Engineer: What surface of 6-pyruvoyl tetrahydrobiopterin synthase does this 83-residue minibinder cover?

The target sequence is MSAAGDLRRRARLSRLVSFSASHRLHSPSLSDEENLRVFGKCNNPNGHGHNYKVVVTVHGEIDPVTGMVMNLTDLKEYMEEAIMKPLDHKNLDLDVPYFADAVSTTENVAVYIWESLQKLLPVGALYKVKVFETDNNIVVYKGE

The starting binder is DRDKRDLRKQIKKFRKVVARMESLSINEIYEVAQELLQAIERYFRARDRKLSKKLSNEFQKAVRAKDKKKARKFLKRLEKLAQ

The predicted pose of the binder on its target:
Amino acid sequence: MSAAGDLRRRARLSRLVSFSASHRLHSPSLSDEENLRVFGKCNNPNGHGHNYKVVVTVHGEIDPVTGMVMNLTDLKEYMEEAIMKPLDHKNLDLDVPYFADAVSTTENVAVYIWESLQKLLPVGALYKVKVFETDNNIVVYKGE
Amino acid sequence: DRDKRDLRKQIKKFRKVVARMESLSINEIYEVAQELLQAIERYFRARDRKLSKKLSNEFQKAVRAKDKKKARKFLKRLEKLAQ
Repeated sequence: MSAAGDLRRRARLSRLVSFSASHRLHSPSLSDEENLRVFGKCNNPNGHGHNYKVVVTVHGEIDPVTGMVMNLTDLKEYMEEAIMKPLDHKNLDLDVPYFADAVSTTENVAVYIWESLQKLLPVGALYKVKVFETDNNIVVYKGE
Repeated sequence: DRDKRDLRKQIKKFRKVVARMESLSINEIYEVAQELLQAIERYFRARDRKLSKKLSNEFQKAVRAKDKKKARKFLKRLEKLAQ
């Protein structure tokens, strides 16, 4: 094996998906008055929606045989199971059990996706989840 | 036999993590666990692909659960297989 083949090089690989979901920002731990004060327009009981973008970044060694950090088809399937199937075209609060007890803020959406991916991805492969609620409202979560 | 030496090295490294498992975050555990997982796959993939998948899955299950006893038993078995 050449000296280049003996080195264990690492890389990061990202994949982007988009999903649409509706929600309401409402905490059962707050009064109605507190919910209106804290969440404002986002507390509207009729809900509202976003076209979310999610960038999932994985990392690891570049496999010397395949030249890959991870097979992209596998990453696509993991993201289908963790993101698209549970969230796309859903009401986050009513259709997703996790959000029955957690306010569906962009932060908690990122945490949800992170935890769901950690159950599927090879241990240690997940580096970062980046969620765009809008082009301007972005959350990065790294499992802190 | 570079893959074997690396596997043995990573077993020793992860054994230290298991000893402190209760005091470490899951992310700290996963960082070192990934190194061992990749060493398992490098060493066993060419020798027995079915065994490689079985070992990888068993290891990950123990790590995800933060199960100290299962992790110790796995490492002992893995060390024998890597003799």

Analyst: It covers a charged patch around target Arg8, Arg10, Glu61 and Asp63, the loop containing Val123 and Gly124, and the target's C-terminal end. The binder's second helix supplies most contacts, helped by the first and third. All structures and binding effects here are predictions, with no binder made or tested. Each variant is compared with the parent sequence, meaning the best design so far.

Engineer: What happens with glutamate in place of binder Asp6, threonine in place of Asn27 and lysine in place of Arg42?

Analyst: Binder Asp6 forms a salt bridge with target Arg8, Asn27 hydrogen-bonds to the backbone of target Lys142 and Gly143, and Arg42 pairs with target Glu61. The variant ranks lower. Lys42 keeps its salt bridge, but Glu6 has no stable partner and Thr27 only grazes target Gly143, so lost polar contacts may be responsible.

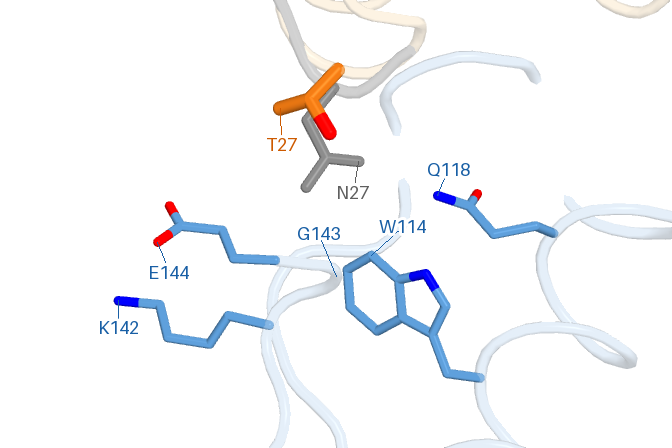
Threonine in place of Asn27 near target Lys142 and Gly143, with the old side chain gray, the new one orange and target residues blue. Throughout, dashed lines are the polar contacts of just the one model drawn; the text counts only contacts that most of the models share.

Engineer: And histidine in place of Gln34, glutamate in place of Gln38 and arginine in place of Glu41?

Analyst: On the second helix, Gln34 hydrogen-bonds to target Arg10 and the backbone of His59 and Gly124, Gln38 rests against target Glu61, and Glu41 has no lasting contact. The combination is predicted to be beneficial and becomes the parent sequence. His34 lies against target Gly124 and Ala125 and bonds to the Val123 backbone. Glu38 gains a salt bridge with target Arg10 and a bond to the Glu61 backbone, while Arg41 brushes target Pro122. Charge pairing and the ring's fit against small loop residues could both contribute.

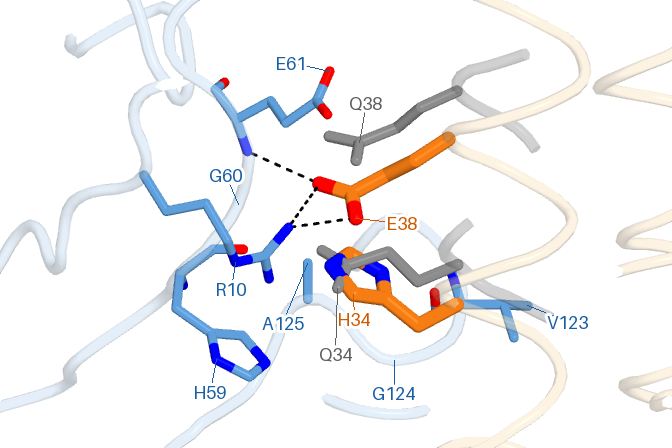
Histidine in place of Gln34 and glutamate in place of Gln38, with target Arg10, Glu61 and Gly124.

Engineer: What about glutamine in place of each of His34, Glu38 and Arg41?

Analyst: These hold the contacts just described, and replacing them is expected to hurt. Gln34 recovers its earlier hydrogen bonds, but the salt bridge to target Arg10 and the packing against target Ala125 disappear. Neutral amides seem a poorer match here.

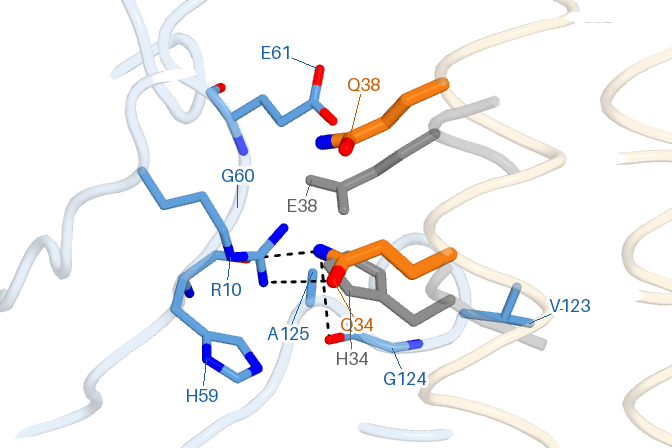
Glutamine in place of His34 and Glu38, with target Arg10, Glu61 and Ala125.

Engineer: How about alanine in place of both Gln10 and Lys13, with tyrosine in place of Ser52?

Analyst: These sit on the first and third helices, with no persistent target contact. The variant is superior by the score and is carried forward. The new residues make no steady contact either. Elsewhere, Arg41 gains a salt bridge with target Asp63 and Tyr30 bonds to the backbone of target Gln118, so any effect is presumably indirect.

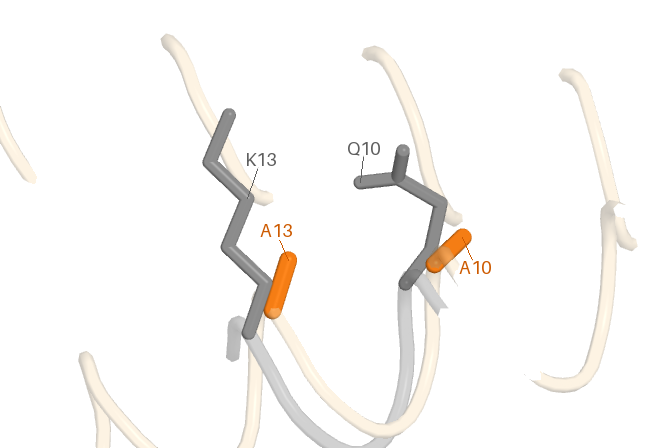
Alanine in place of Gln10 and Lys13, with no target residue near enough to draw.

Engineer: Suppose we put glutamine in place of Lys4, alanine in place of Lys12 and arginine in place of Lys80?

Analyst: None of these lysines, on the first and fourth helices, engages the target. This variant ranks lower. The replacements also lack partners, and although Arg41 gains a salt bridge with target Glu61, the contacts do not explain the result.

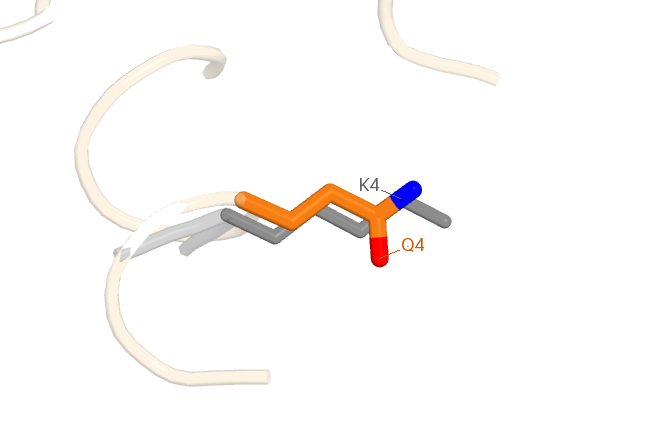
Glutamine in place of Lys4, with no target residue within drawing range.

Engineer: What of aspartate in place of Lys16 and threonine in place of both Ser25 and Ile26?

Analyst: Lys16 is on the first helix, Ser25 in the following loop and Ile26 on the second helix, all without steady target contacts. The set is predicted to stabilize the complex and becomes the parent sequence. Thr25 packs against and hydrogen-bonds to target Glu144. Asn27 regains a backbone bond to target Lys142 while giving up contacts it had acquired with target Trp114 and Gln118. Threonine's hydroxyl and methyl groups plausibly suit position 25, though that substitution is not isolated.

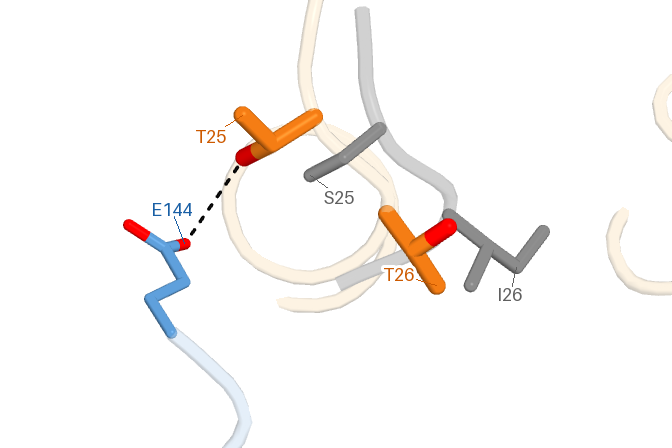
Threonine in place of Ser25 and Ile26, beside target Glu144.

Engineer: And lysine in place of Arg2, aspartate in place of Arg45 and valine in place of Gln60?

Analyst: Arg2 leans on target Arg8, Arg45 pairs with target Asp63 and touches Val65, and Gln60 bonds to the backbone of target Val123. The variant ranks far lower, and no reliable binding arrangement emerges. Aspartate may repel target Asp63, and valine's side chain cannot hydrogen-bond.

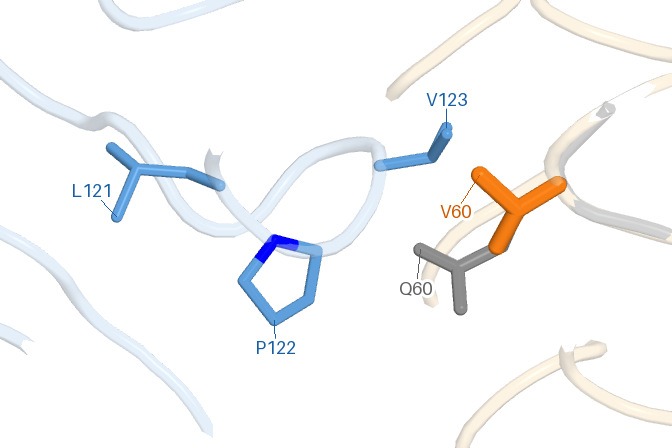
Valine in place of Gln60, overlaid on the parent's pose near target Pro122 and Val123.

Engineer: What follows from serine in place of His34 and tyrosine in place of both Arg42 and Gln60?

Analyst: His34 covers target Val123 through Ala125, Arg42 pairs with target Glu61, and Gln60 holds target Val123. These substitutions are predicted to be strongly deleterious. The binder's placement becomes uncertain, perhaps because serine covers less of the loop and Tyr42 cannot form a salt bridge.

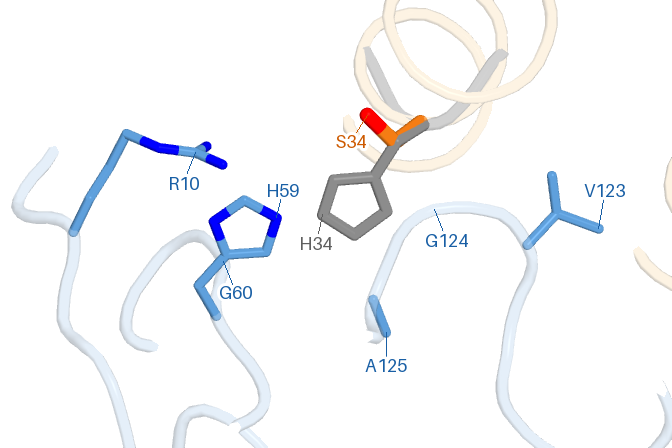
Serine in place of His34, overlaid on the parent's pose near target Val123, Gly124 and Ala125.

Engineer: How about proline in place of Thr25, arginine in place of Asn27 and tyrosine in place of Glu38?

Analyst: Thr25 and Asn27 both hydrogen-bond to target Glu144, and Glu38 pairs with target Arg10. The result is inferior by the score. Pro25 loses contact, and Arg27 merely rests against target Glu144. Tyr38 keeps the backbone bond to target Glu61, while binder Glu35 takes over the salt bridge. The missing hydrogen bonds at the target's C-terminus may account for part of the cost.

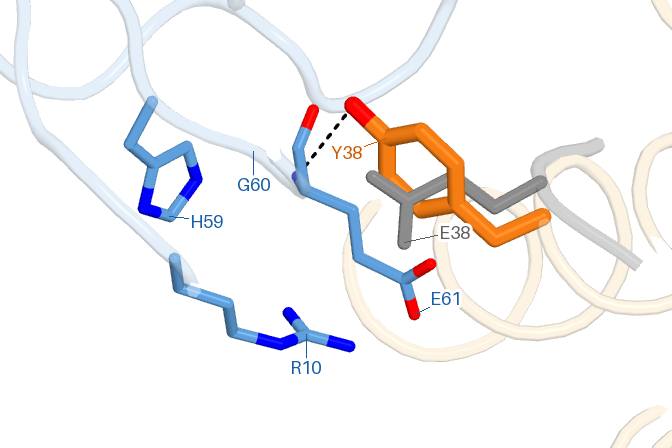
Tyrosine in place of Glu38, with target Arg10, Gly60 and Glu61.

Engineer: What about leucine in place of both Asp3 and Tyr30, with lysine in place of Glu38?

Analyst: Asp3 and Glu38 pair with target Arg8 and Arg10 respectively, and Tyr30 lies across target Gln118, Val123 and Gly124. This is expected to hurt badly, leaving no dependable model of the complex. Lysine would bring a positive charge toward target Arg10, and leucine offers neither aspartate's charge nor tyrosine's broad ring.

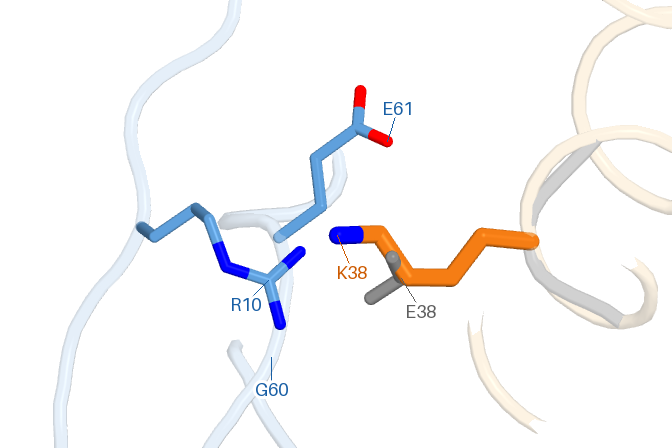
Lysine in place of Glu38, overlaid on the parent's pose near target Arg10 and Glu61.

Engineer: And threonine in place of Tyr30, glutamate in place of Ala33 and asparagine in place of His34?

Analyst: Both rings pack against the target's Val123 loop, which Ala33 just reaches. The variant is far inferior by the score, and its position is unresolved. Removing both rings while adding a charge beside a nonpolar valine probably spoils the fit.

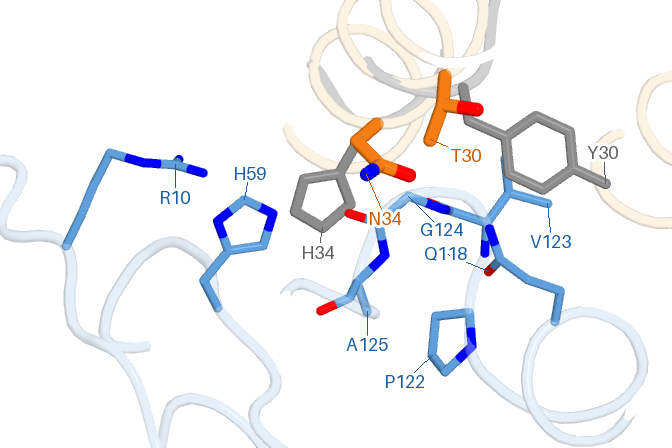
Asparagine in place of His34 and threonine in place of Tyr30, overlaid on the parent's pose near target Gln118, Val123 and Gly124.

Engineer: Suppose we put serine in place of binder Asp6, glycine in place of Asn27 and arginine in place of Glu38?

Analyst: The two acids pair with target Arg8 and Arg10, and Asn27 bonds to target Lys142 and Glu144. The changes are predicted to destabilize the complex greatly. New contacts cannot be assigned, but both salt bridges would go, arginine may repel target Arg10, and glycine could loosen the helix.

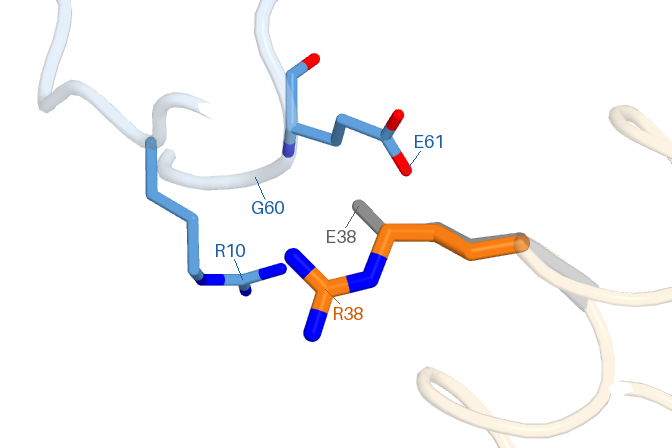
Arginine in place of Glu38, overlaid on the parent's pose near target Arg10 and Glu61.

Engineer: What happens with arginine in place of Tyr30, asparagine in place of Glu35 and glutamine in place of Arg42?

Analyst: Tyr30 covers target Val123, Glu35 has no regular partner, and Arg42 pairs with target Glu61. This variant ranks much lower, without a trustworthy placement. Losing aromatic packing together with a salt bridge is a plausible cause.

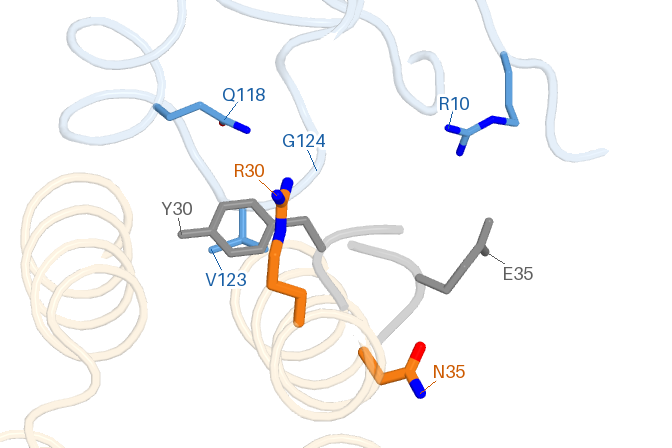
Arginine in place of Tyr30 and asparagine in place of Glu35, with target Arg10, Gln118 and Val123.

Engineer: And glutamine in place of Arg2, lysine in place of Asn27 and serine in place of His34?

Analyst: The originals touch the target at Arg8, the C-terminus and the Val123 loop, respectively. The set is predicted to be highly deleterious. Gln2 only skims target Arg8, Lys27 forms a salt bridge with target Glu144, and Ser34 touches target Gly124 alone. The new charge pair apparently cannot make up for lost packing and hydrogen bonds.

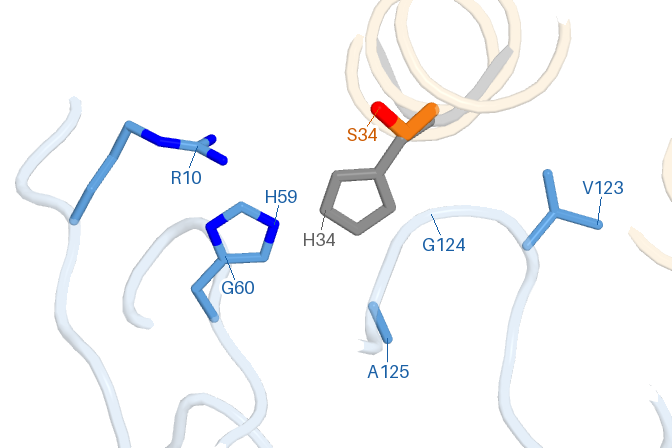
Serine in place of His34, with target Val123, Gly124 and Ala125.

Engineer: What of glutamate in place of Arg2, tyrosine in place of Glu28 and leucine in place of Arg64?

Analyst: Arg2 touches target Arg8, Glu28 grazes target Glu144, and Arg64 bonds to the backbone of target Leu121 while resting on Val123. The variant ranks far lower, with its binding geometry in doubt. Leucine cannot supply that hydrogen bond, which may outweigh any relief of repulsion near target Arg8.

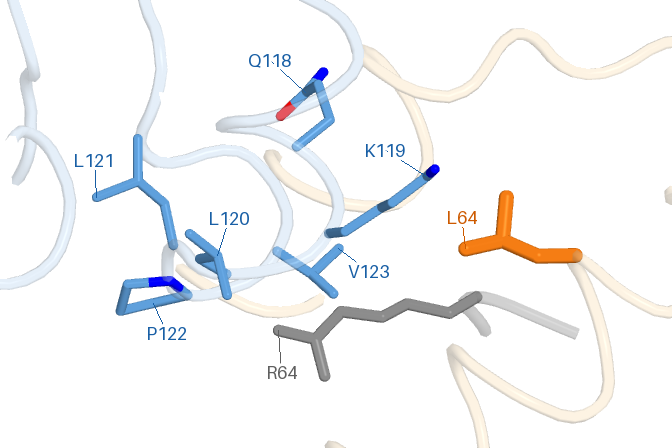
Leucine in place of Arg64, overlaid on the parent's pose near target Leu121 and Val123.

Engineer: How about histidine in place of both Arg2 and Tyr30, with leucine in place of Asn27?

Analyst: Arg2 meets target Arg8, Tyr30 spans target Gln118, Val123 and Gly124, and Asn27 bonds to the target's C-terminal end. These substitutions are expected to hurt severely. No convincing arrangement is found, possibly because leucine lacks the amide and histidine covers less surface than tyrosine.

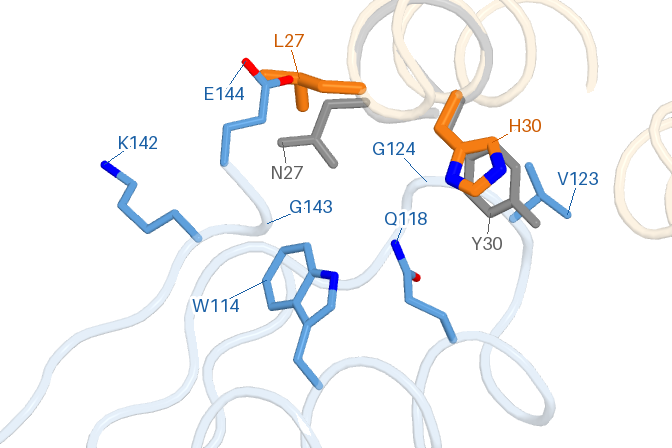
Histidine in place of Tyr30 and leucine in place of Asn27, overlaid on the parent's pose near target Gln118, Val123 and Glu144.

Engineer: Which design is best overall?

Analyst: It is the parent sequence carrying Ala10, Ala13, Asp16, Thr25, Thr26, His34, Glu38, Arg41 and Tyr52, which ranks far higher than the start.

Its sequence is DRDKRDLRKAIKAFRDVVARMESLTTNEIYEVAHELLEAIRRYFRARDRKLYKKLSNEFQKAVRAKDKKKARKFLKRLEKLAQ

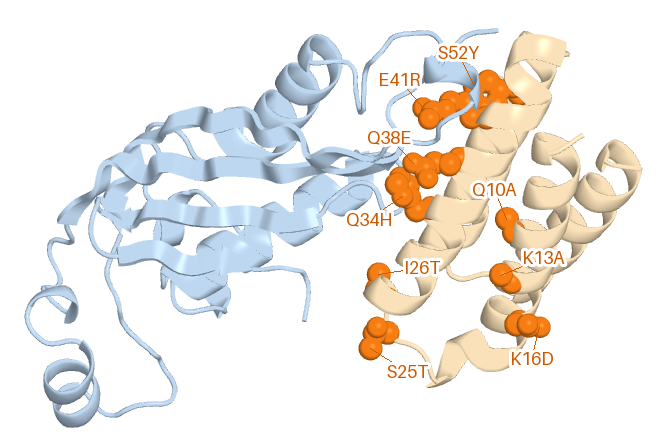
The final complex, with the target pale blue, the binder pale orange and side chains that differ from the start as orange spheres.

Engineer: So what does this target want from a binder?

Analyst: The predictions favor rings against the target's Val123 loop, supplied by binder Tyr30 and His34. Binder Val63 adds nonpolar packing, and Gln60 and Arg64 hydrogen-bond to that loop's backbone. They also favor matched charges: binder Asp3 and Asp6 for target Arg8, Glu38 for target Arg10, Arg42 for target Glu61, and Arg41 and Arg45 for target Asp63. Small polar side chains, binder Thr25 and Asn27, suit the target's C-terminus.

They disfavor variants that replace those rings, put a positive charge at binder position 38, or remove the backbone bonds made by positions 27, 60 and 64. Because the substitutions come in groups, each position's individual share remains an inference.